Client: A helix glutamate, flanked by exposed hydrophobic side chains, marks this site on a DUF6894 domain-containing protein from Devosia. The binder is a nanobody, numbered sequentially rather than by an antibody scheme.

Target sequence: MRRFYFDIALNNEIKEDTEGVDLLDDGAARREAVLTIASIAAEAIPQDGPLNIAISVLDEREVQVFRARVTFDFDDSKKTRQAARLQRHKVE

Starting binder: EVQLVESGGGVVQPGGSLRLSCVASRISVSLKAIAWYRQTPGNQRDWLATILISGAISYADSVKGRFTVSRDNAKNTVYLQMNSLRPEDTALYYCRDGHFDYWGQGTLVTVSS

Structure prediction before any mutation:
Amino acid sequence: MRRFYFDIALNNEIKEDTEGVDLLDDGAARREAVLTIASIAAEAIPQDGPLNIAISVLDEREVQVFRARVTFDFDDSKKTRQAARLQRHKVE
Amino acid sequence: EVQLVESGGGVVQPGGSLRLSCVASRISVSLKAIAWYRQTPGNQRDWLATILISGAISYADSVKGRFTVSRDNAKNTVYLQMNSLRPEDTALYYCRDGHFDYWGQGTLVTVSS
């Protein structure tokens, strides 16, 4: 068991984890971080505007062992399928 | 708005047991890391346990072996089962969404003869 800390940034709001949790290893911490960022994204996506979420996993020595980021943006303008195909080829 | 409501507190004798409930609304407890804390008279706030999204659970050393966390997704509830209670466990008990700092109102546990 090792102690891990999960710091979360949602847009411009940063929340540092001061308690931490005991997990088996870095792989378990990575899996928890992935579940966490997906959950936050699912909860937040119905909101208006762009979404930028980051999660950093730190060990007991404050060394980052994993980081993930999710960005979400949307366009709710109405388009034909043909127009939408053209737009997809121009987007990164 | 997310709300967490604690219940199940009361007066119990030393050595007794009590089960606290943390009921969530507007979120699913299965999608959150939920933590239990207690605050003693004197404004100390102590972390007790956390249940993670994966179901992994971590306990503070002070309660390990006496307290157990569980989650019932159908009832959208996280429980804290407290056994072998001691007078020093007297406190206001809270649950918290650890990702976004949402707290419940607290439920009072008094352990006395």

Consultant: That is target Glu32, which hydrogen-bonds to Ile53 and Ser54 in the binder's CDR2 loop. All structures and binding outcomes here are computed, not measured. Swaps are always in the binder, and I label target residues as such.

Client: Does Ala56Asp + Gly98Thr improve or worsen binding?

Consultant: It improves predicted binding, so both swaps carry forward. Asp56 rests against target Leu23, which alanine only grazed. In CDR3, Thr98 gains a backbone hydrogen bond to target Lys15, perhaps because threonine steadies a loop that glycine left flexible. Either swap could be responsible.

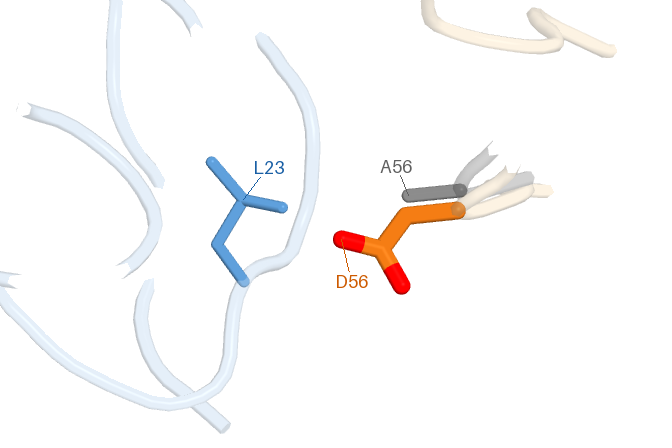
Ala56Asp beside target Leu23, with the old side chain gray, the new one orange and the target blue. In every panel, a dashed line is a polar contact in that particular model; the text follows the consensus of the predictions, so the two can differ.

Client: Is Leu31Ile + Ile53Trp + Asp56Val + Phe100Ser likely to hurt?

Consultant: Yes, it likely hurts badly, and no reliable binding arrangement emerges. Ile53 lay against target Leu35 and Thr36, where tryptophan may be too bulky. Serine would also offer target Glu43 less surface than Phe100 did.

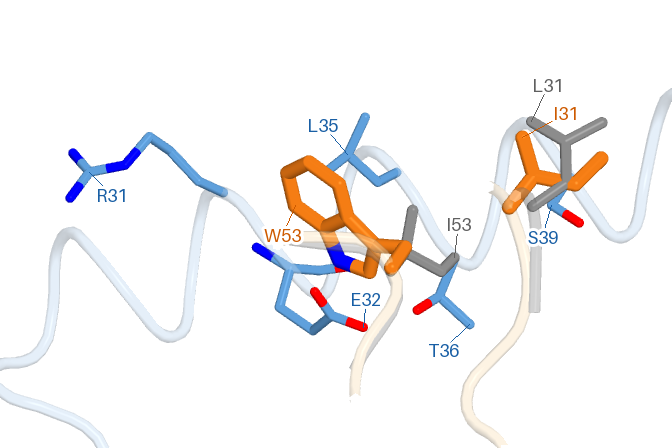
Ile53Trp and Leu31Ile laid onto the earlier pose, near target Glu32, Leu35, Thr36 and Ser39.

Client: Should Leu52Arg + Thr98Ile bind worse than the best design so far?

Consultant: Yes, far worse in the prediction, with no trustworthy placement. Leu52 nestled against target Val21, Leu23 and Glu32, a partly greasy patch that may not accommodate a long, charged arginine. Thr98's backbone bond could also be disturbed.

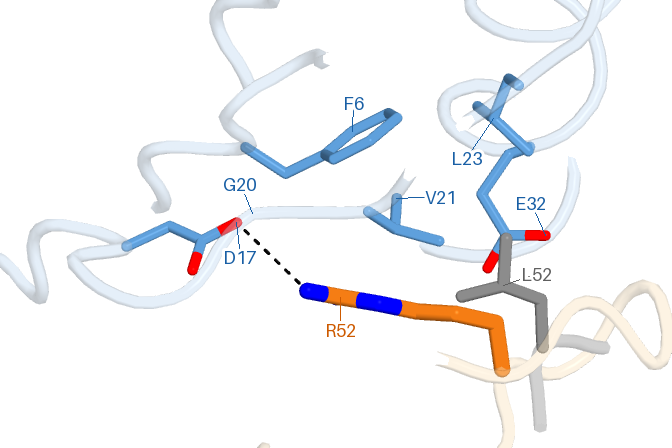
Leu52Arg among target Phe6, Val21, Leu23 and Glu32.

Client: Would Leu31Gly + Thr50Ile + Leu52Phe + His99Tyr help or hurt?

Consultant: It is predicted to hurt greatly. Thr50 and Leu52 both touched target Val21, while His99 met target Thr36 and Ile40. Enlarging all three might crowd the interface, but the new geometry is too uncertain to tell.

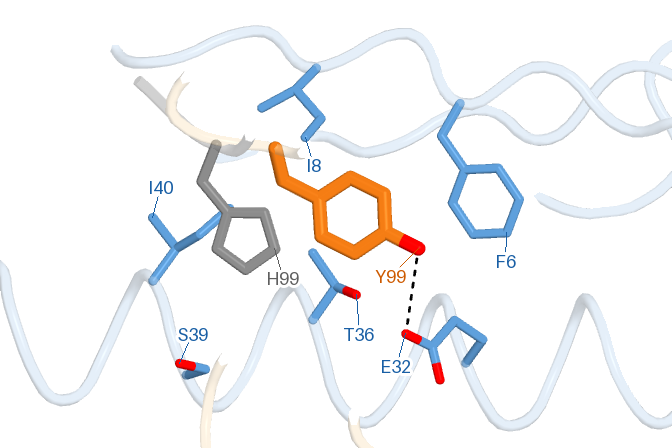
His99Tyr near target Ile8, Thr36, Ser39 and Ile40.

Client: Where does Lys32Arg + His99Asn stand against the best design so far?

Consultant: About level in predicted binding, so it is not adopted. In CDR1, Arg32 preserves lysine's positive charge and its salt bridge to target Glu43. The smaller Asn99 only brushes target Ile8, Lys15 and Thr36, giving up histidine's packing.

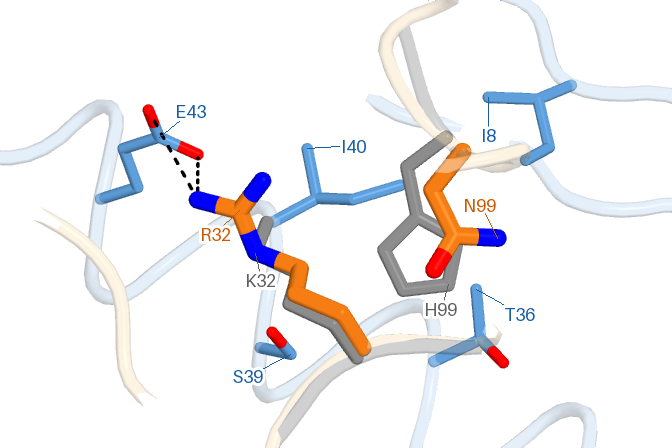
His99Asn and Lys32Arg with target Ile8, Thr36, Ile40 and Glu43.

Client: Does Ser58Arg + Phe100Asn help or hurt?

Consultant: It hurts predicted binding. Arg58 keeps serine's hydrogen bond to the backbone of target Asp22 and reaches target Met1, but leaves target Val21. Asn100 loses the ring's contact with target Glu43, and packing by binder Trp47, Thr50 and Asp56 also suffers.

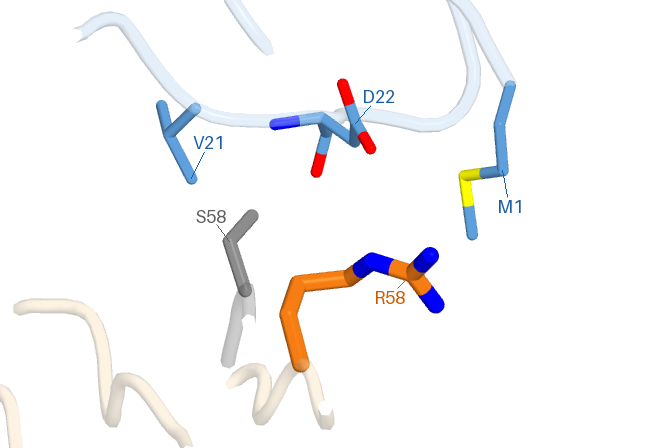
Ser58Arg beside target Met1, Val21 and Asp22.

Client: Does His99Asn alone improve or worsen binding?

Consultant: It worsens modelled binding. Histidine's ring leaned on target Thr36 and Ile40, which asparagine merely skims. Since the same swap is neutral alongside Lys32Arg, arginine probably offers some compensation.

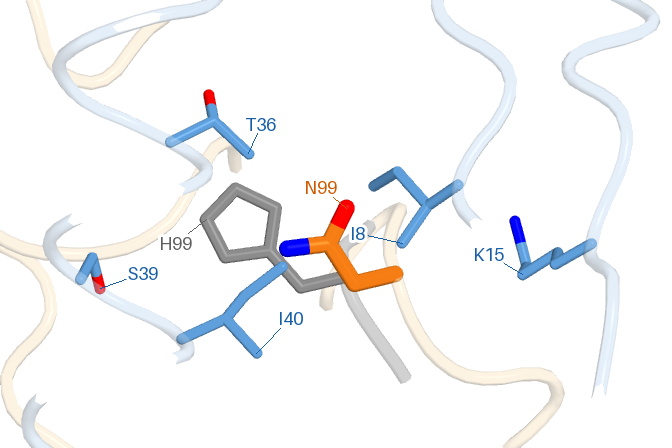
His99Asn among target Ile8, Lys15, Thr36 and Ile40.

Client: Is Ser58Leu likely to hurt the interaction?

Consultant: Yes, the predicted loss is large, and the binder cannot be placed with confidence. Serine fitted against target Val21 while bonding to the backbone of target Asp22. Leucine's branched side chain cannot hydrogen-bond, so it plausibly suits this polar strand edge poorly.

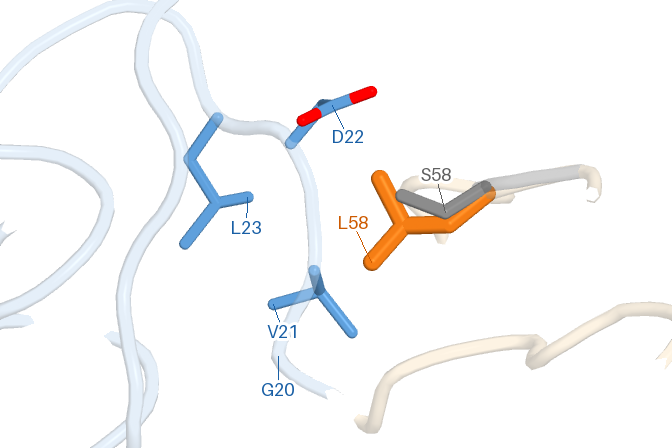
Ser58Leu laid onto the earlier pose, beside target Val21, Asp22 and Leu23.

Client: Should Lys32Arg + Ala33Pro + His99Asn + Phe100Tyr bind worse than the best design so far?

Consultant: No, it is expected to bind better, and all four swaps carry forward. Tyr100 lies against target Ile40 and hydrogen-bonds to target Glu43, which phenylalanine only touched. Arg32 keeps the salt bridge, Asn99 settles against target Ile8, and Pro33, like alanine, hardly meets target Glu32.

The swaps at 32 and 99 are neutral as a pair, which points to tyrosine's hydroxyl, proline's stiffening of the loop, or both.

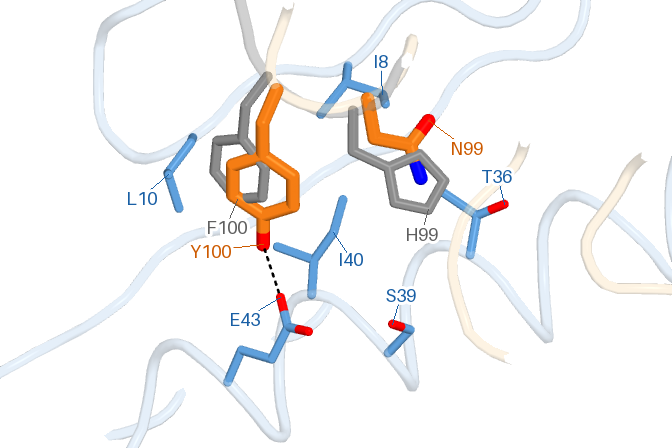
His99Asn and Phe100Tyr with target Ile8, Thr36, Ile40 and Glu43.

Client: Would Thr50Tyr + Ile53Met + Ser58His + Tyr100Arg help or hurt?

Consultant: It hurts heavily in the prediction, leaving no dependable complex. Thr50 and Ser58 were small residues against target Val21, where rings may not fit. Ile53's helix contacts and Tyr100's hydrogen bond are also at stake, so no single swap takes the blame.

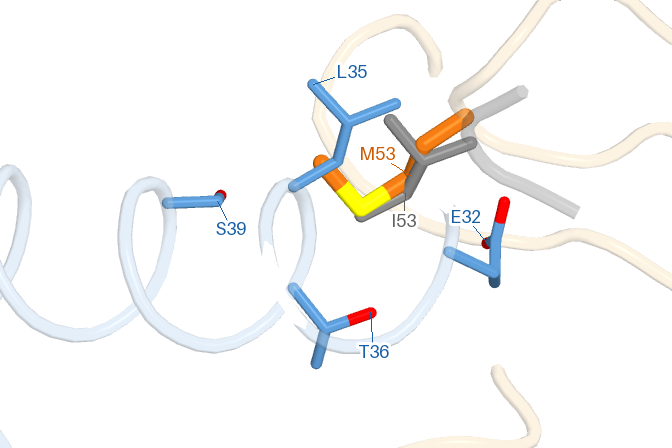
Ile53Met near target Glu32, Leu35, Thr36 and Ser39.

Client: Where does Arg32Ile + Leu52Val + Ile53Val + Ser54Tyr stand?

Consultant: Far behind in computed binding. Ile32 touches target Glu43 but cannot form a salt bridge. The shorter Val52 loses target Leu23, and Val53 loses target Thr36. Tyr54 reaches target Arg31 and Leu35 but keeps only the backbone bond to target Glu32. The added packing apparently cannot repay these losses.

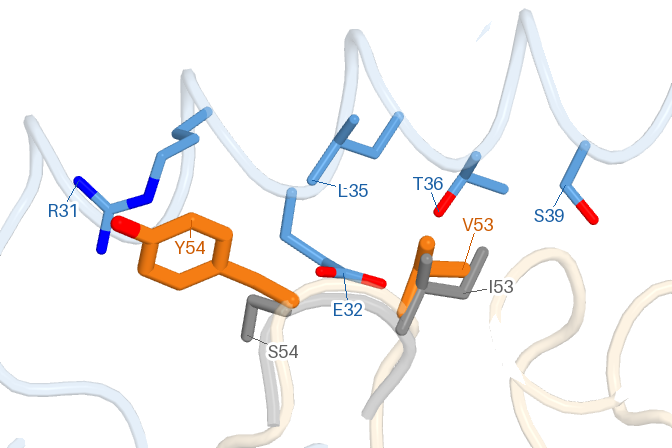
Ile53Val and Ser54Tyr against target Arg31, Glu32, Leu35 and Thr36.

Client: Does Ser58Gly help or hurt?

Consultant: It sharply hurts predicted binding. Glycine loses the hydrogen bond and packing with target Asp22 and scarcely reaches target Val21. Taken with the leucine variant, this suggests that position 58 needs a polar side chain, beyond simply avoiding bulk.

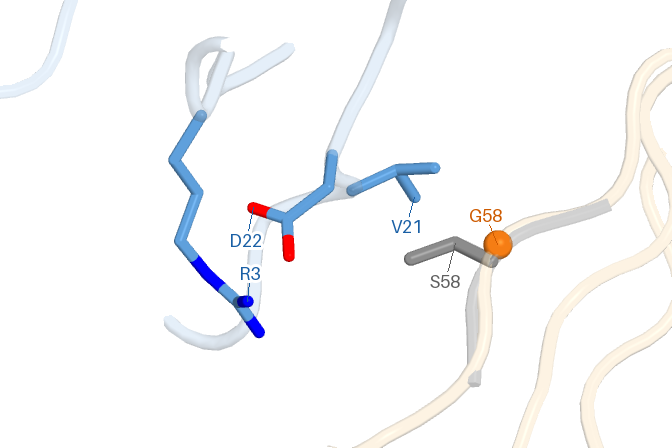
Ser58Gly beside target Arg3, Val21 and Asp22.

Client: Does Leu52Gln + Asn99Gly improve or worsen binding?

Consultant: It is predicted to worsen it greatly, with no credible binding position. Glutamine would bring a polar amide to where leucine covered target Val21 and Leu23, while glycine removes the side chain that met target Ile8. Either could matter.

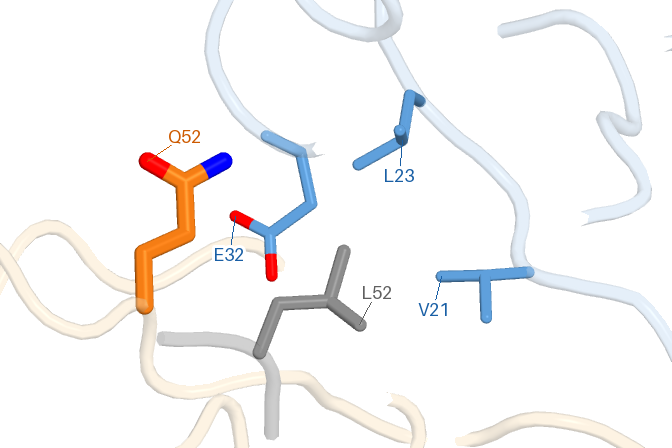
Leu52Gln among target Val21, Leu23 and Glu32.

Client: Is Leu52Ala + Ser58Ala likely to hurt?

Consultant: Yes, a severe loss is expected, and the modelled placement is unreliable. Both original residues touched target Val21. Trimming them probably leaves a hydrophobic gap at 52 and removes the hydrogen bond from 58 to target Asp22.

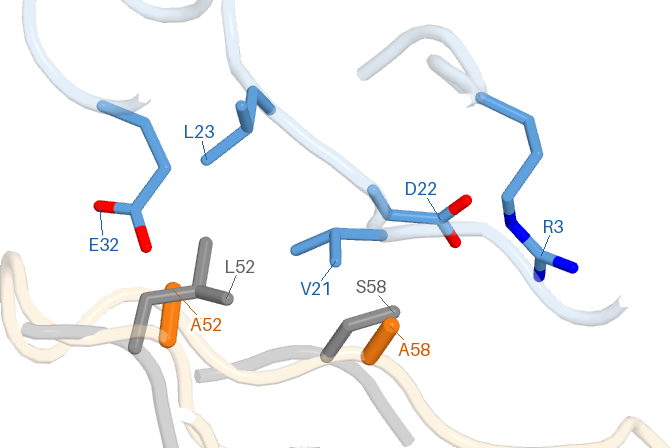
Ser58Ala and Leu52Ala with target Val21, Asp22, Leu23 and Glu32.

Client: Should Leu31Thr + Asp56Val + Ile57Leu + Tyr100Phe bind worse than the best design so far?

Consultant: Yes, it is predicted to be far worse. Phe100 stays against target Ile40 but lacks the hydroxyl for target Glu43. Thr31 and Val56 retain their predecessors' contacts, and position 57 still has no steady partner. Binder Ile53 and Ser58 lose some packing, but the contacts do not fully explain so large a drop.

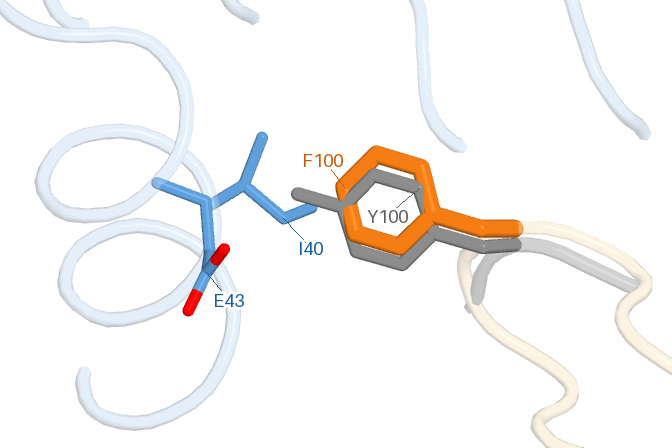
Tyr100Phe beside target Ile40 and Glu43.

Client: Would Tyr59Asn + Asp101Gly help or hurt?

Consultant: It hurts modelled binding. Gly101 gives up aspartate's salt bridge and packing with target Lys15, a plausible cause. Tyr59 only grazed target Asp22 and Asn59 has no steady contact, but binder Trp47 and Ser58 also lose packing, so that swap may contribute.

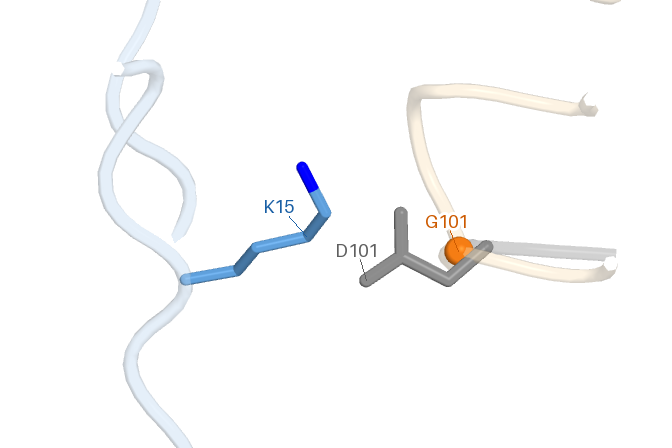
Asp101Gly beside target Lys15.

Client: Where does Leu31Thr alone stand?

Consultant: Level with the best design so far in predicted binding, and it is not kept. The hydrogen bond to target Ser39 survives, presumably because it uses the backbone, which both residues share.

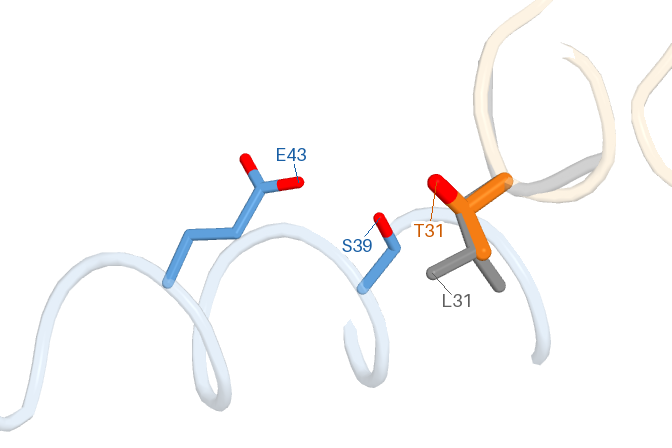
Leu31Thr near target Ser39 and Glu43.

Client: Does Ser28Ile + Leu31Thr + Asp56Ala + Tyr100Phe help or hurt?

Consultant: It is predicted to hurt. Ala56 hardly reaches target Leu23, Phe100 touches target Glu43 without a hydrogen bond, and binder Asp101 loses its salt bridge. Position 28 has no steady contact either way and Leu31Thr is neutral alone, so suspicion falls on 56 and 100.

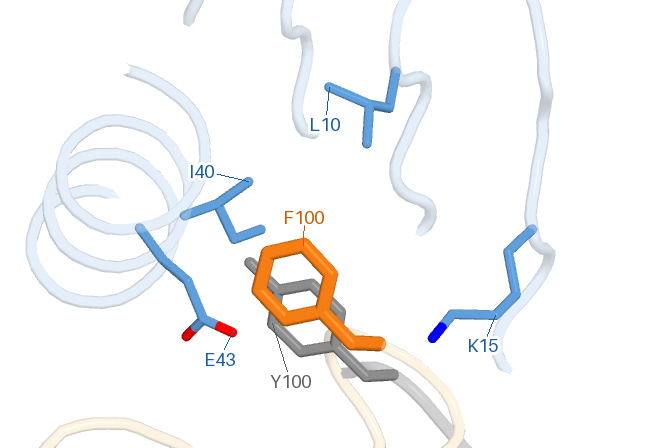
Tyr100Phe with target Leu10, Lys15, Ile40 and Glu43.

Client: Does Ser58Asp improve or worsen binding?

Consultant: It improves predicted binding and is kept. Aspartate preserves serine's packing against target Val21 and Asp22, along with the hydrogen bond to the latter's backbone, and adds a salt bridge to target Arg3. That attraction apparently outweighs both the nearby negative charge of target Asp22 and binder Trp47's lost contact with target Arg3.

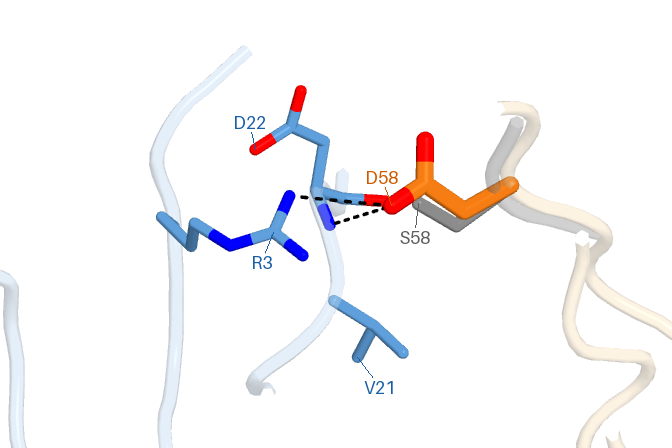
Ser58Asp beside target Arg3, Val21 and Asp22.

Client: Which design is best overall?

Consultant: The one carrying Lys32Arg + Ala33Pro + Ala56Asp + Ser58Asp + Gly98Thr + His99Asn + Phe100Tyr. Its predicted binding is far better than the starting binder's, with moderate confidence in the modelled interface.

Final binder: EVQLVESGGGVVQPGGSLRLSCVASRISVSLRPIAWYRQTPGNQRDWLATILISGDIDYADSVKGRFTVSRDNAKNTVYLQMNSLRPEDTALYYCRDTNYDYWGQGTLVTVSS

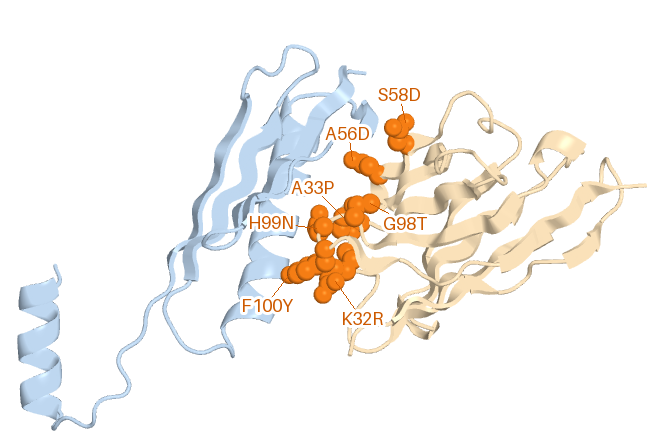
The whole final complex, with the target pale blue, the binder pale orange and side chains that differ from the start as orange spheres.

Client: What does this target want from a binder?

Consultant: The predictions favor a closely fitted CDR2. Medium-sized hydrophobic Leu52 and Ile53 cover target Val21, Leu23 and Leu35, while small, polar Ser54 bonds to target Glu32. Every variant altering them fares far worse, though none alters just one residue. The clearest evidence is at 58, where aspartate combines a hydrogen bond to the target backbone with a salt bridge to target Arg3.

Around that core, they favor a positive residue at 32 and tyrosine at 100 facing target Glu43, Asp56 against target Leu23, and Thr98 and Asp101 beside target Lys15. These preferences come from combined swaps, and Asn99 is acceptable only in company. Position 31 tolerates threonine as well as leucine.

They argue against glycine or leucine at 58 and, less directly, against resizing the hydrophobic core, making it polar, or removing the polar partners of target Glu43 and Lys15.